Client: The target is an acyl carrier protein from Streptomycetaceae.

Target sequence: MTDTYDVIRSVLTTTFRIPDDEISPERTLEQLELDSLALAEFALILQERLEVRVDEEHATRATTLAQVTEHLDTLRAQSVTTP

Starting minibinder: PSMREEMRMYLEFGSRLLDAYADAGREPDIDRAVALFRRAFPGVPEEAARRFIEALHRMRRAQ

In silico complex, binder last:
């Protein structure tokens, strides 16, 4: 099972070039300095990598990476029929 | 506008740009799509607009 948080960290470090030591579950989207366009791109990449339909409903400046992870895990459970 | 609304705005406008090509049965002209995107959103740097348009095109192809 691909770990959602690991995918998030990978995308943030590779695509957005955020230093790995600045990434933790407690960091907010604002603290990572991701503006709305970067977040739209982020959502598209995560949608591709995790094979879910990501919407923008839960994205706020105060949203933490832990909350993003939880939301994506929920979407992954909803969009894939569990065995 | 909220972060959520701005994200939706970018996603919707980008999709409309690419839809025009798909409706005509043509591959997108990425350079032109980026230019049109930046006319709609003049504060967006070229590299950011290009990455976004390319990511959107890639995601749509994967469907």
């Amino acid at each position: 099972m691909t770990d959602t948080y690991d995918v998030i960290r990978s995308v943030l470090t590779t695509t957005f070039r955020i230093p790995d030591d600045e990434i933790s579950p407690e960091r907010t989207l604002e603290q990572l300095e991701l503006d709305s366009l970067a977040l739209a791109e982020f959502a598209l990449i995560l949608q591709e990598r995790l094979e879910v339909r990501v919407d923008e409903e839960h994205a706020t400046r105060a949203t933490t990476l832990a909350q993003v992870t939880e939301h994506l895990d929920t979407l992954r459970a909803q969009s894939v029929t569990t065995p | 506008p909220s972060m959520r609304e701005e994200m939706r705005m970018y996603l919707e406008f980008g999709s409309r740009l690419l839809d025009a090509y798909a409706d005509a049965g043509r591959e997108p002209d990425i350079d032109r799509a980026v230019a049109l995107f930046r006319r709609a959103f003049p504060g967006v740097p070229e590299e950011a607009a290009r990455r976004f348009i390319e990511a959107l095109h890639r995601m749509r192809r994967a469907q």

Consultant: Nothing here is measured in a lab; structures and effects alike are computed predictions.

Client: Tighter or looser binding after mutating the binder from M to A at position 3, A to G at position 48 and H to W at position 57?

Consultant: Looser, in the prediction. In helix 1, M3 rests against the target's L39, A59, T60 and R61, whereas alanine makes no lasting contact and the binder docks differently. Losing that long side chain may matter, but the two helix 3 mutations could also contribute.

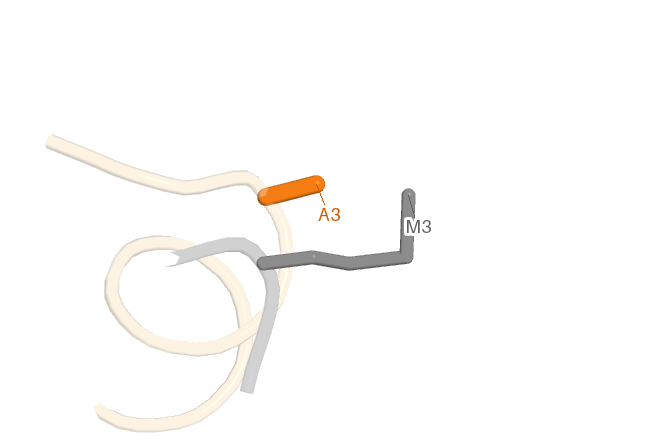
M to A at position 3, with the old binder laid onto the new pose, old side chain gray, new one orange, and no target residue (otherwise blue) close enough to draw. These views use one predicted model apiece and draw its polar contacts as dashes; the description keeps to bonds found in a majority of the models.

Client: With M to L at position 59, is binding tightened or loosened?

Consultant: Tightened, by the look of the prediction, so this becomes the parent sequence. Methionine in helix 3 touches only the target's L44, while leucine also reaches Q47 and E48. Its branched shape probably fits that target helix better.

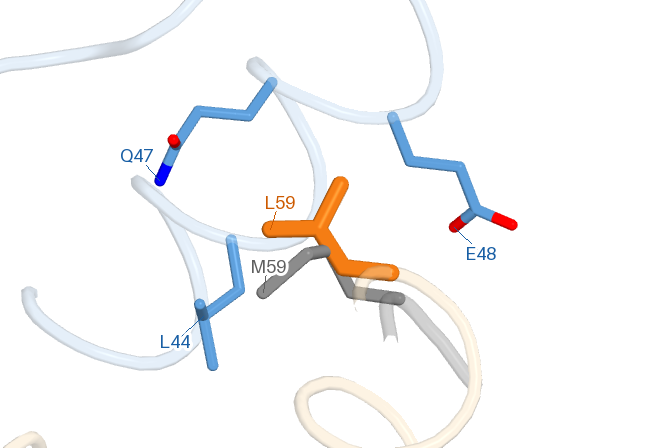
M to L at position 59, with target L44, Q47 and E48.

Client: Does F to V at position 52 bring stronger binding than the parent sequence has?

Consultant: No, predicted binding weakens sharply. The ring in helix 3 spans the target's L37, A40, E41 and L44, but valine reaches only L37 and E41, and contacts shift elsewhere. Valine seems too small for this patch.

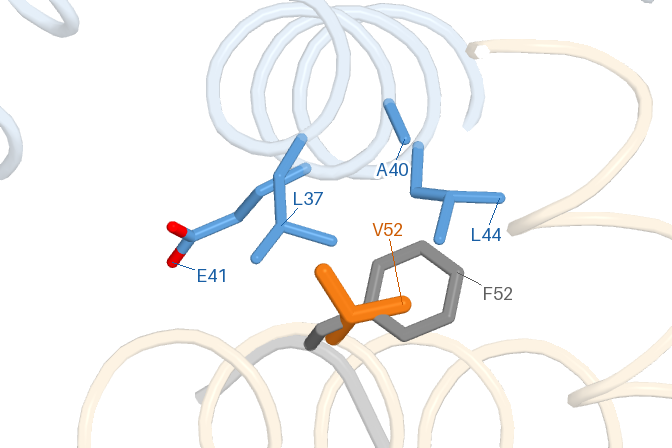
F to V at position 52, with target L37, A40, E41 and L44.

Client: Do E to N at position 6, F to D at position 52 and L to V at position 59 undermine what the parent sequence does well?

Consultant: Yes, they badly undermine predicted binding, leaving no reliable placement. In the parent sequence, E6 hydrogen-bonds to target S36, while F52 and L59 cover target L44. Aspartate plausibly suits neither that greasy surface nor the target's acidic E41, though its effect is not isolated.

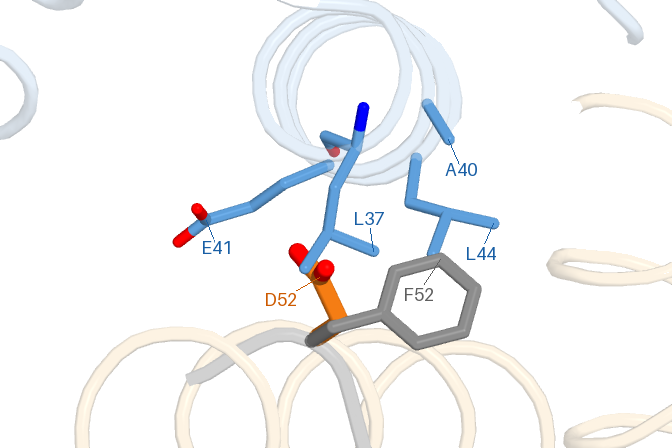
F to D at position 52, laid onto the earlier pose, with target L37, A40, E41 and L44.

Client: With Y to V at position 10, R to L at position 51 and R to K at position 58, does the variant hold on as well as before?

Consultant: No, it is predicted to hold on far less well. Y10 lies against the target's S36 and L37, and the helix 3 arginines form salt bridges with its E41 and E48. The variant sits differently, with none of the replacements engaged, so the blame cannot be divided.

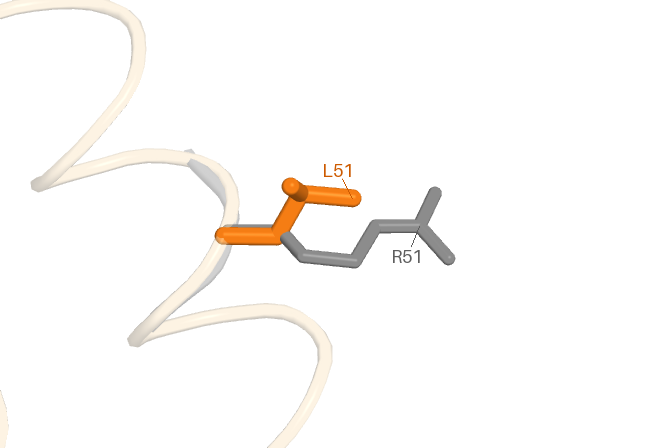
R to L at position 51, with the old binder laid onto the new pose.

Client: Does the variant with M to Y at position 3, F to V at position 37 and A to L at position 55 retain less affinity?

Consultant: Yes, its expected affinity is far lower. In the parent sequence, M3 meets the target around L39 and T60, F37 in helix 2 meets target L37, and A55 meets target L44. Enlarging two side chains and shrinking another may spoil the fit, but the variant's placement is too uncertain to tell.

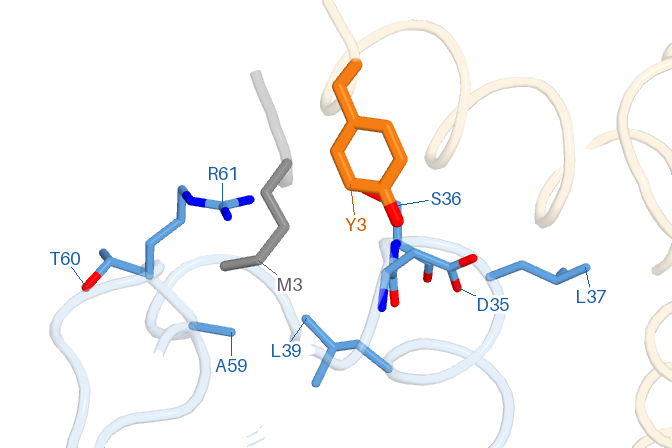
M to Y at position 3, laid onto the earlier pose, with target residues including L39, A59, T60 and R61.

Client: Tighter or looser after D to S at position 31?

Consultant: Tighter, as modelled, and the mutation is carried forward. Neither residue at this helix 2 position steadily touches the target. The binder's R51 regains a hydrogen bond to the backbone of target T15, seen in the starting design, but the contacts do not explain the link.

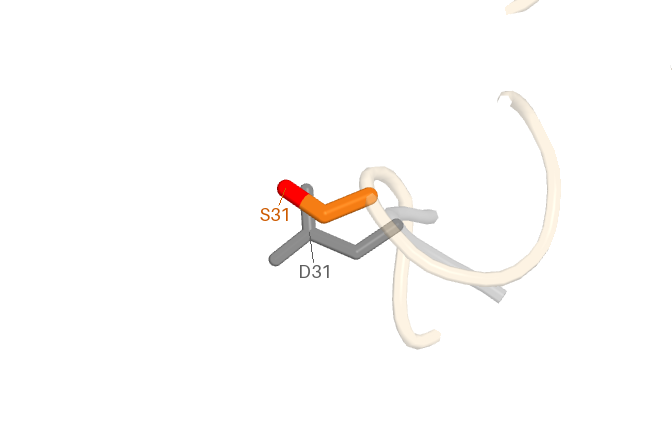
D to S at position 31, with no target residue close enough to draw.

Client: With E to Q at position 6, is binding tightened or loosened?

Consultant: Greatly loosened, according to the prediction. Both side chains reach from helix 1 to touch and hydrogen-bond with target S36, so the contacts offer no explanation. Perhaps the negative charge itself matters.

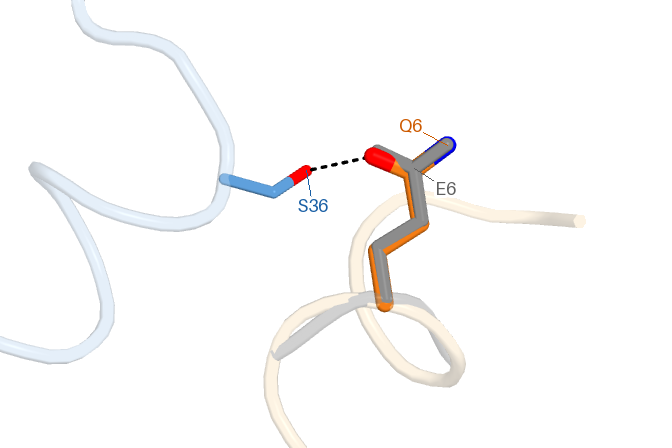
E to Q at position 6, with target S36.

Client: Does R to V at position 8 bring about stronger binding?

Consultant: No, computed binding weakens. Valine in helix 1 still touches target E56 but cannot form arginine's salt bridge to it. The binder's L11 picks up contact with E56, while R51 loses its bond to target T15. A greasy group may be a poor neighbour for that glutamate.

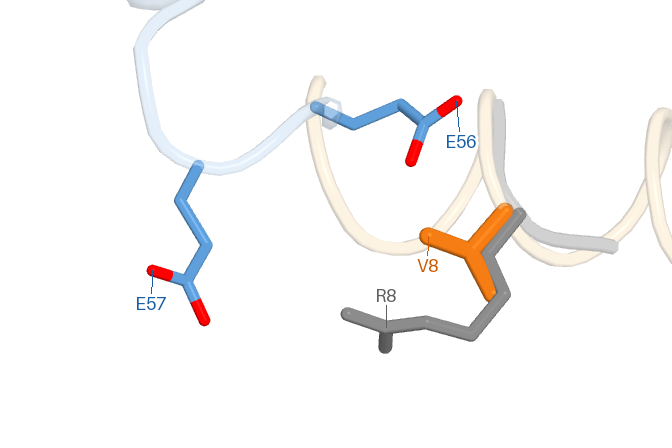
R to V at position 8, with target E56 and E57.

Client: Does Y to Q at position 10 undermine the parent sequence?

Consultant: Yes, it severely undermines predicted binding, and no trustworthy docked arrangement emerges. Tyrosine in helix 1 covers the target's S36 and L37, and flexible, polar glutamine probably cannot replace its broad ring.

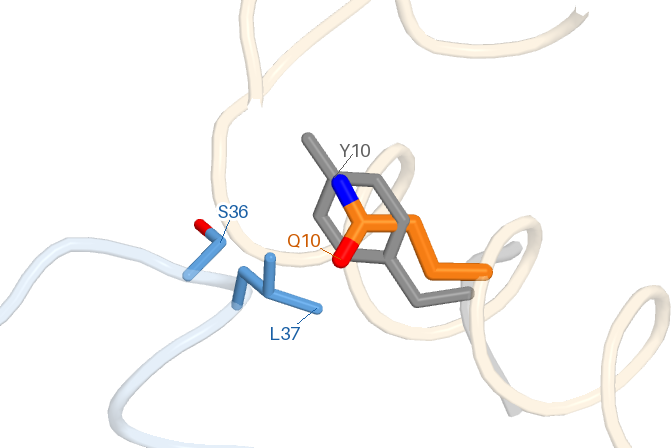
Y to Q at position 10, laid onto the earlier pose, with target S36 and L37.

Client: With R to P at position 4, S to N at position 15 and R to E at position 39, does the variant still hold on as well?

Consultant: Yes, and even better in the prediction, so all three join the parent sequence. Near the start of helix 1, where proline is often tolerated, P4 keeps arginine's contact with target E57 but drops E56. Binder positions 15 and 39 make no steady contact before or after. The contacts do not explain the gain, and no single mutation can take credit.

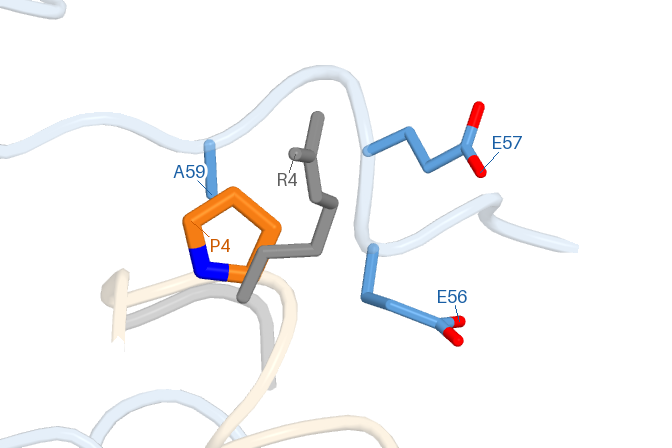
R to P at position 4, with target E56, E57 and A59.

Client: Does the variant with L to E at position 59 retain less affinity?

Consultant: Yes, much less is predicted. Glutamate still touches target L44 and hydrogen-bonds to Q47, but loses E48, while the binder's M7 leaves target A59. A negative charge between a leucine and another glutamate likely costs more than the bond repays.

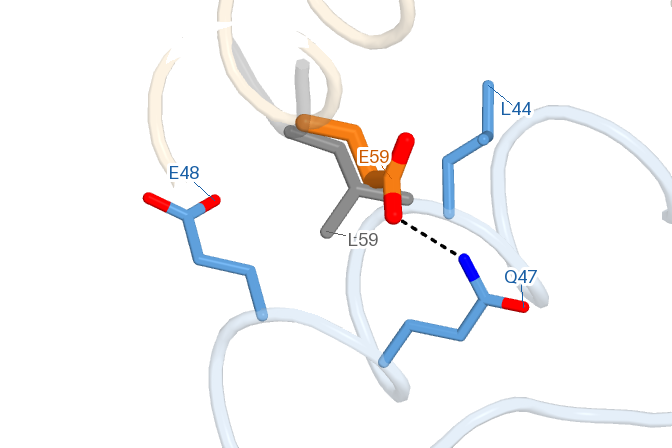
L to E at position 59, with target L44, Q47 and E48.

Client: Tighter or looser after L to Y at position 11, R to K at position 51 and L to V at position 56?

Consultant: Far looser, as computed. The binder's L11 and L56 both lean on target L44, and R51 links to target T15 and E41. The variant docks another way without these contacts, and any of the mutations could be responsible.

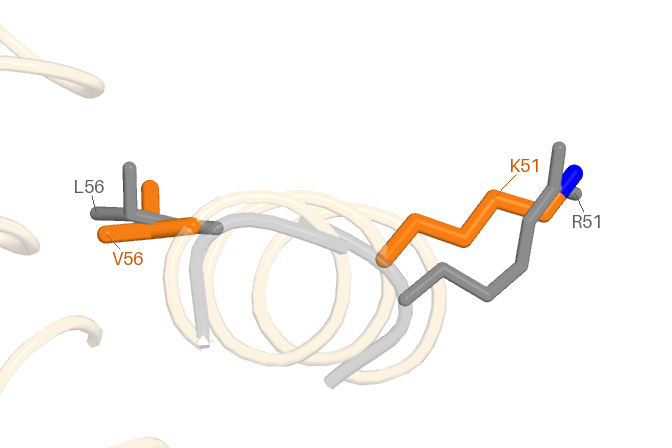
R to K at position 51 and L to V at position 56, with the old binder laid onto the new pose.

Client: With R to F at position 8, is binding tightened or loosened?

Consultant: Loosened, the prediction suggests. Phenylalanine only grazes target E56, the salt bridge disappears, and the binder's M7 loses target A59. As with valine, a hydrophobic side chain seems ill suited to this acidic spot.

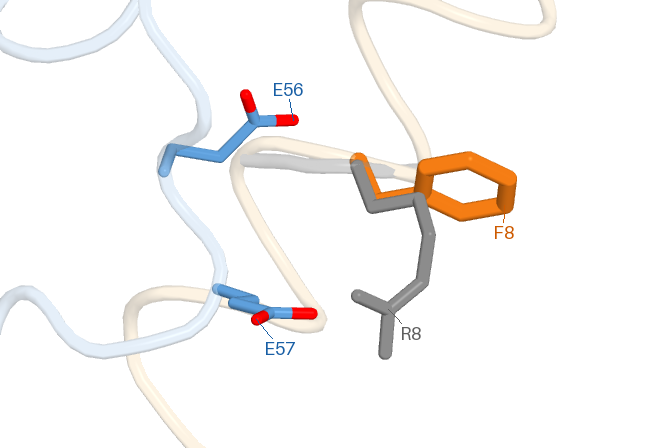
R to F at position 8, with target E56 and E57.

Client: Does F to A at position 52 bring about stronger binding?

Consultant: No, modelled binding weakens greatly. Alanine keeps none of the ring's contacts with target L37, A40, E41 and L44, and the binder settles differently. Together with the valine result, this suggests that the ring is an anchor.

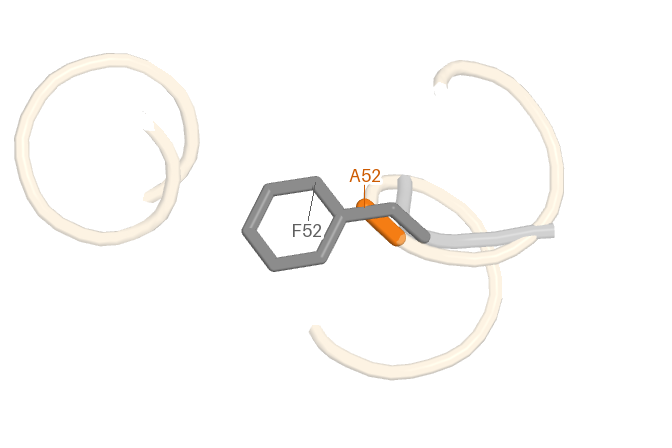
F to A at position 52, with the old binder laid onto the new pose.

Client: Do P to E at position 4, R to N at position 51 and R to H at position 58 undermine the parent sequence?

Consultant: Yes, predicted binding suffers heavily. The binder shifts, losing proline's contact with target E57, the bond to T15 and the salt bridges to E41 and E48. Removing positive charge from this acidic surface is a plausible cause, though the mutations are not separated.

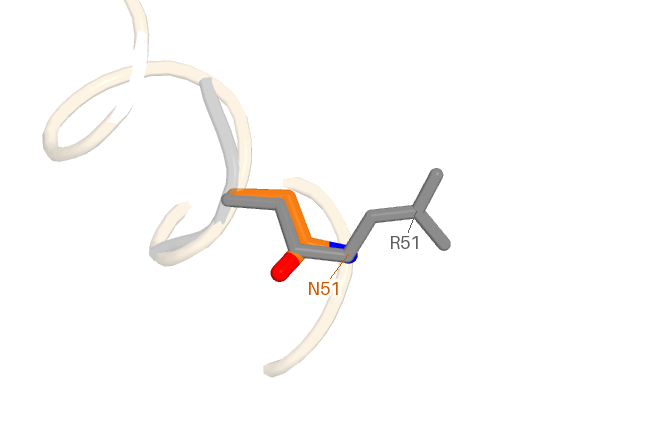
R to N at position 51, with the old binder laid onto the new pose.

Client: With R to N at position 8, does the variant still hold on as well as before?

Consultant: Yes, about as well in the prediction, and the parent sequence stays. Asparagine merely brushes target E57, the salt bridge to E56 is gone, and the binder's M7 loses target A59. The bridge therefore looks dispensable, and valine and phenylalanine more likely suffer from their greasiness or shape.

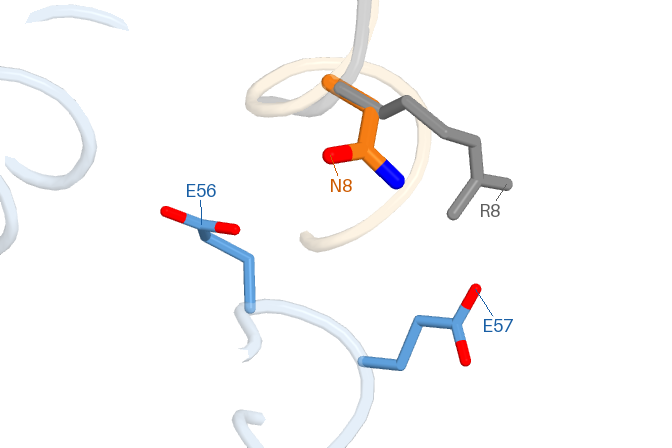
R to N at position 8, with target E56 and E57.

Client: Which design comes out best overall?

Consultant: The one combining M to L at position 59, D to S at position 31, R to P at position 4, S to N at position 15 and R to E at position 39. Its predicted binding is far better than the starting design's, with a confidently modelled interface.

Final sequence: PSMPEEMRMYLEFGNRLLDAYADAGREPDISRAVALFREAFPGVPEEAARRFIEALHRLRRAQ

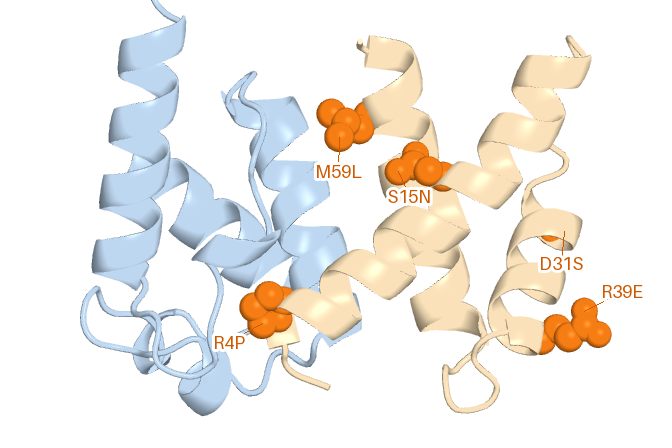
The final complex, with the target pale blue, the binder pale orange and the side chains that differ from the start as orange spheres.

Client: What does this target want from a binder?

Consultant: The predictions favor hydrophobic cover over the target's L37, A40 and L44. Single mutations support large aromatic residues at binder positions 10 and 52, leucine at 59, and glutamate at 6 facing target S36. Position 8 does best with a polar side chain, arginine or asparagine.

They also favor keeping the binder's M3 by target L39, its L11, A55 and L56 around target L44, and its R51 and R58 opposite target E41 and E48, though that evidence comes only from combined mutations. Avoid shrinking position 52, glutamine at 6 or 10, a negative charge at 59, and greasy side chains at 8.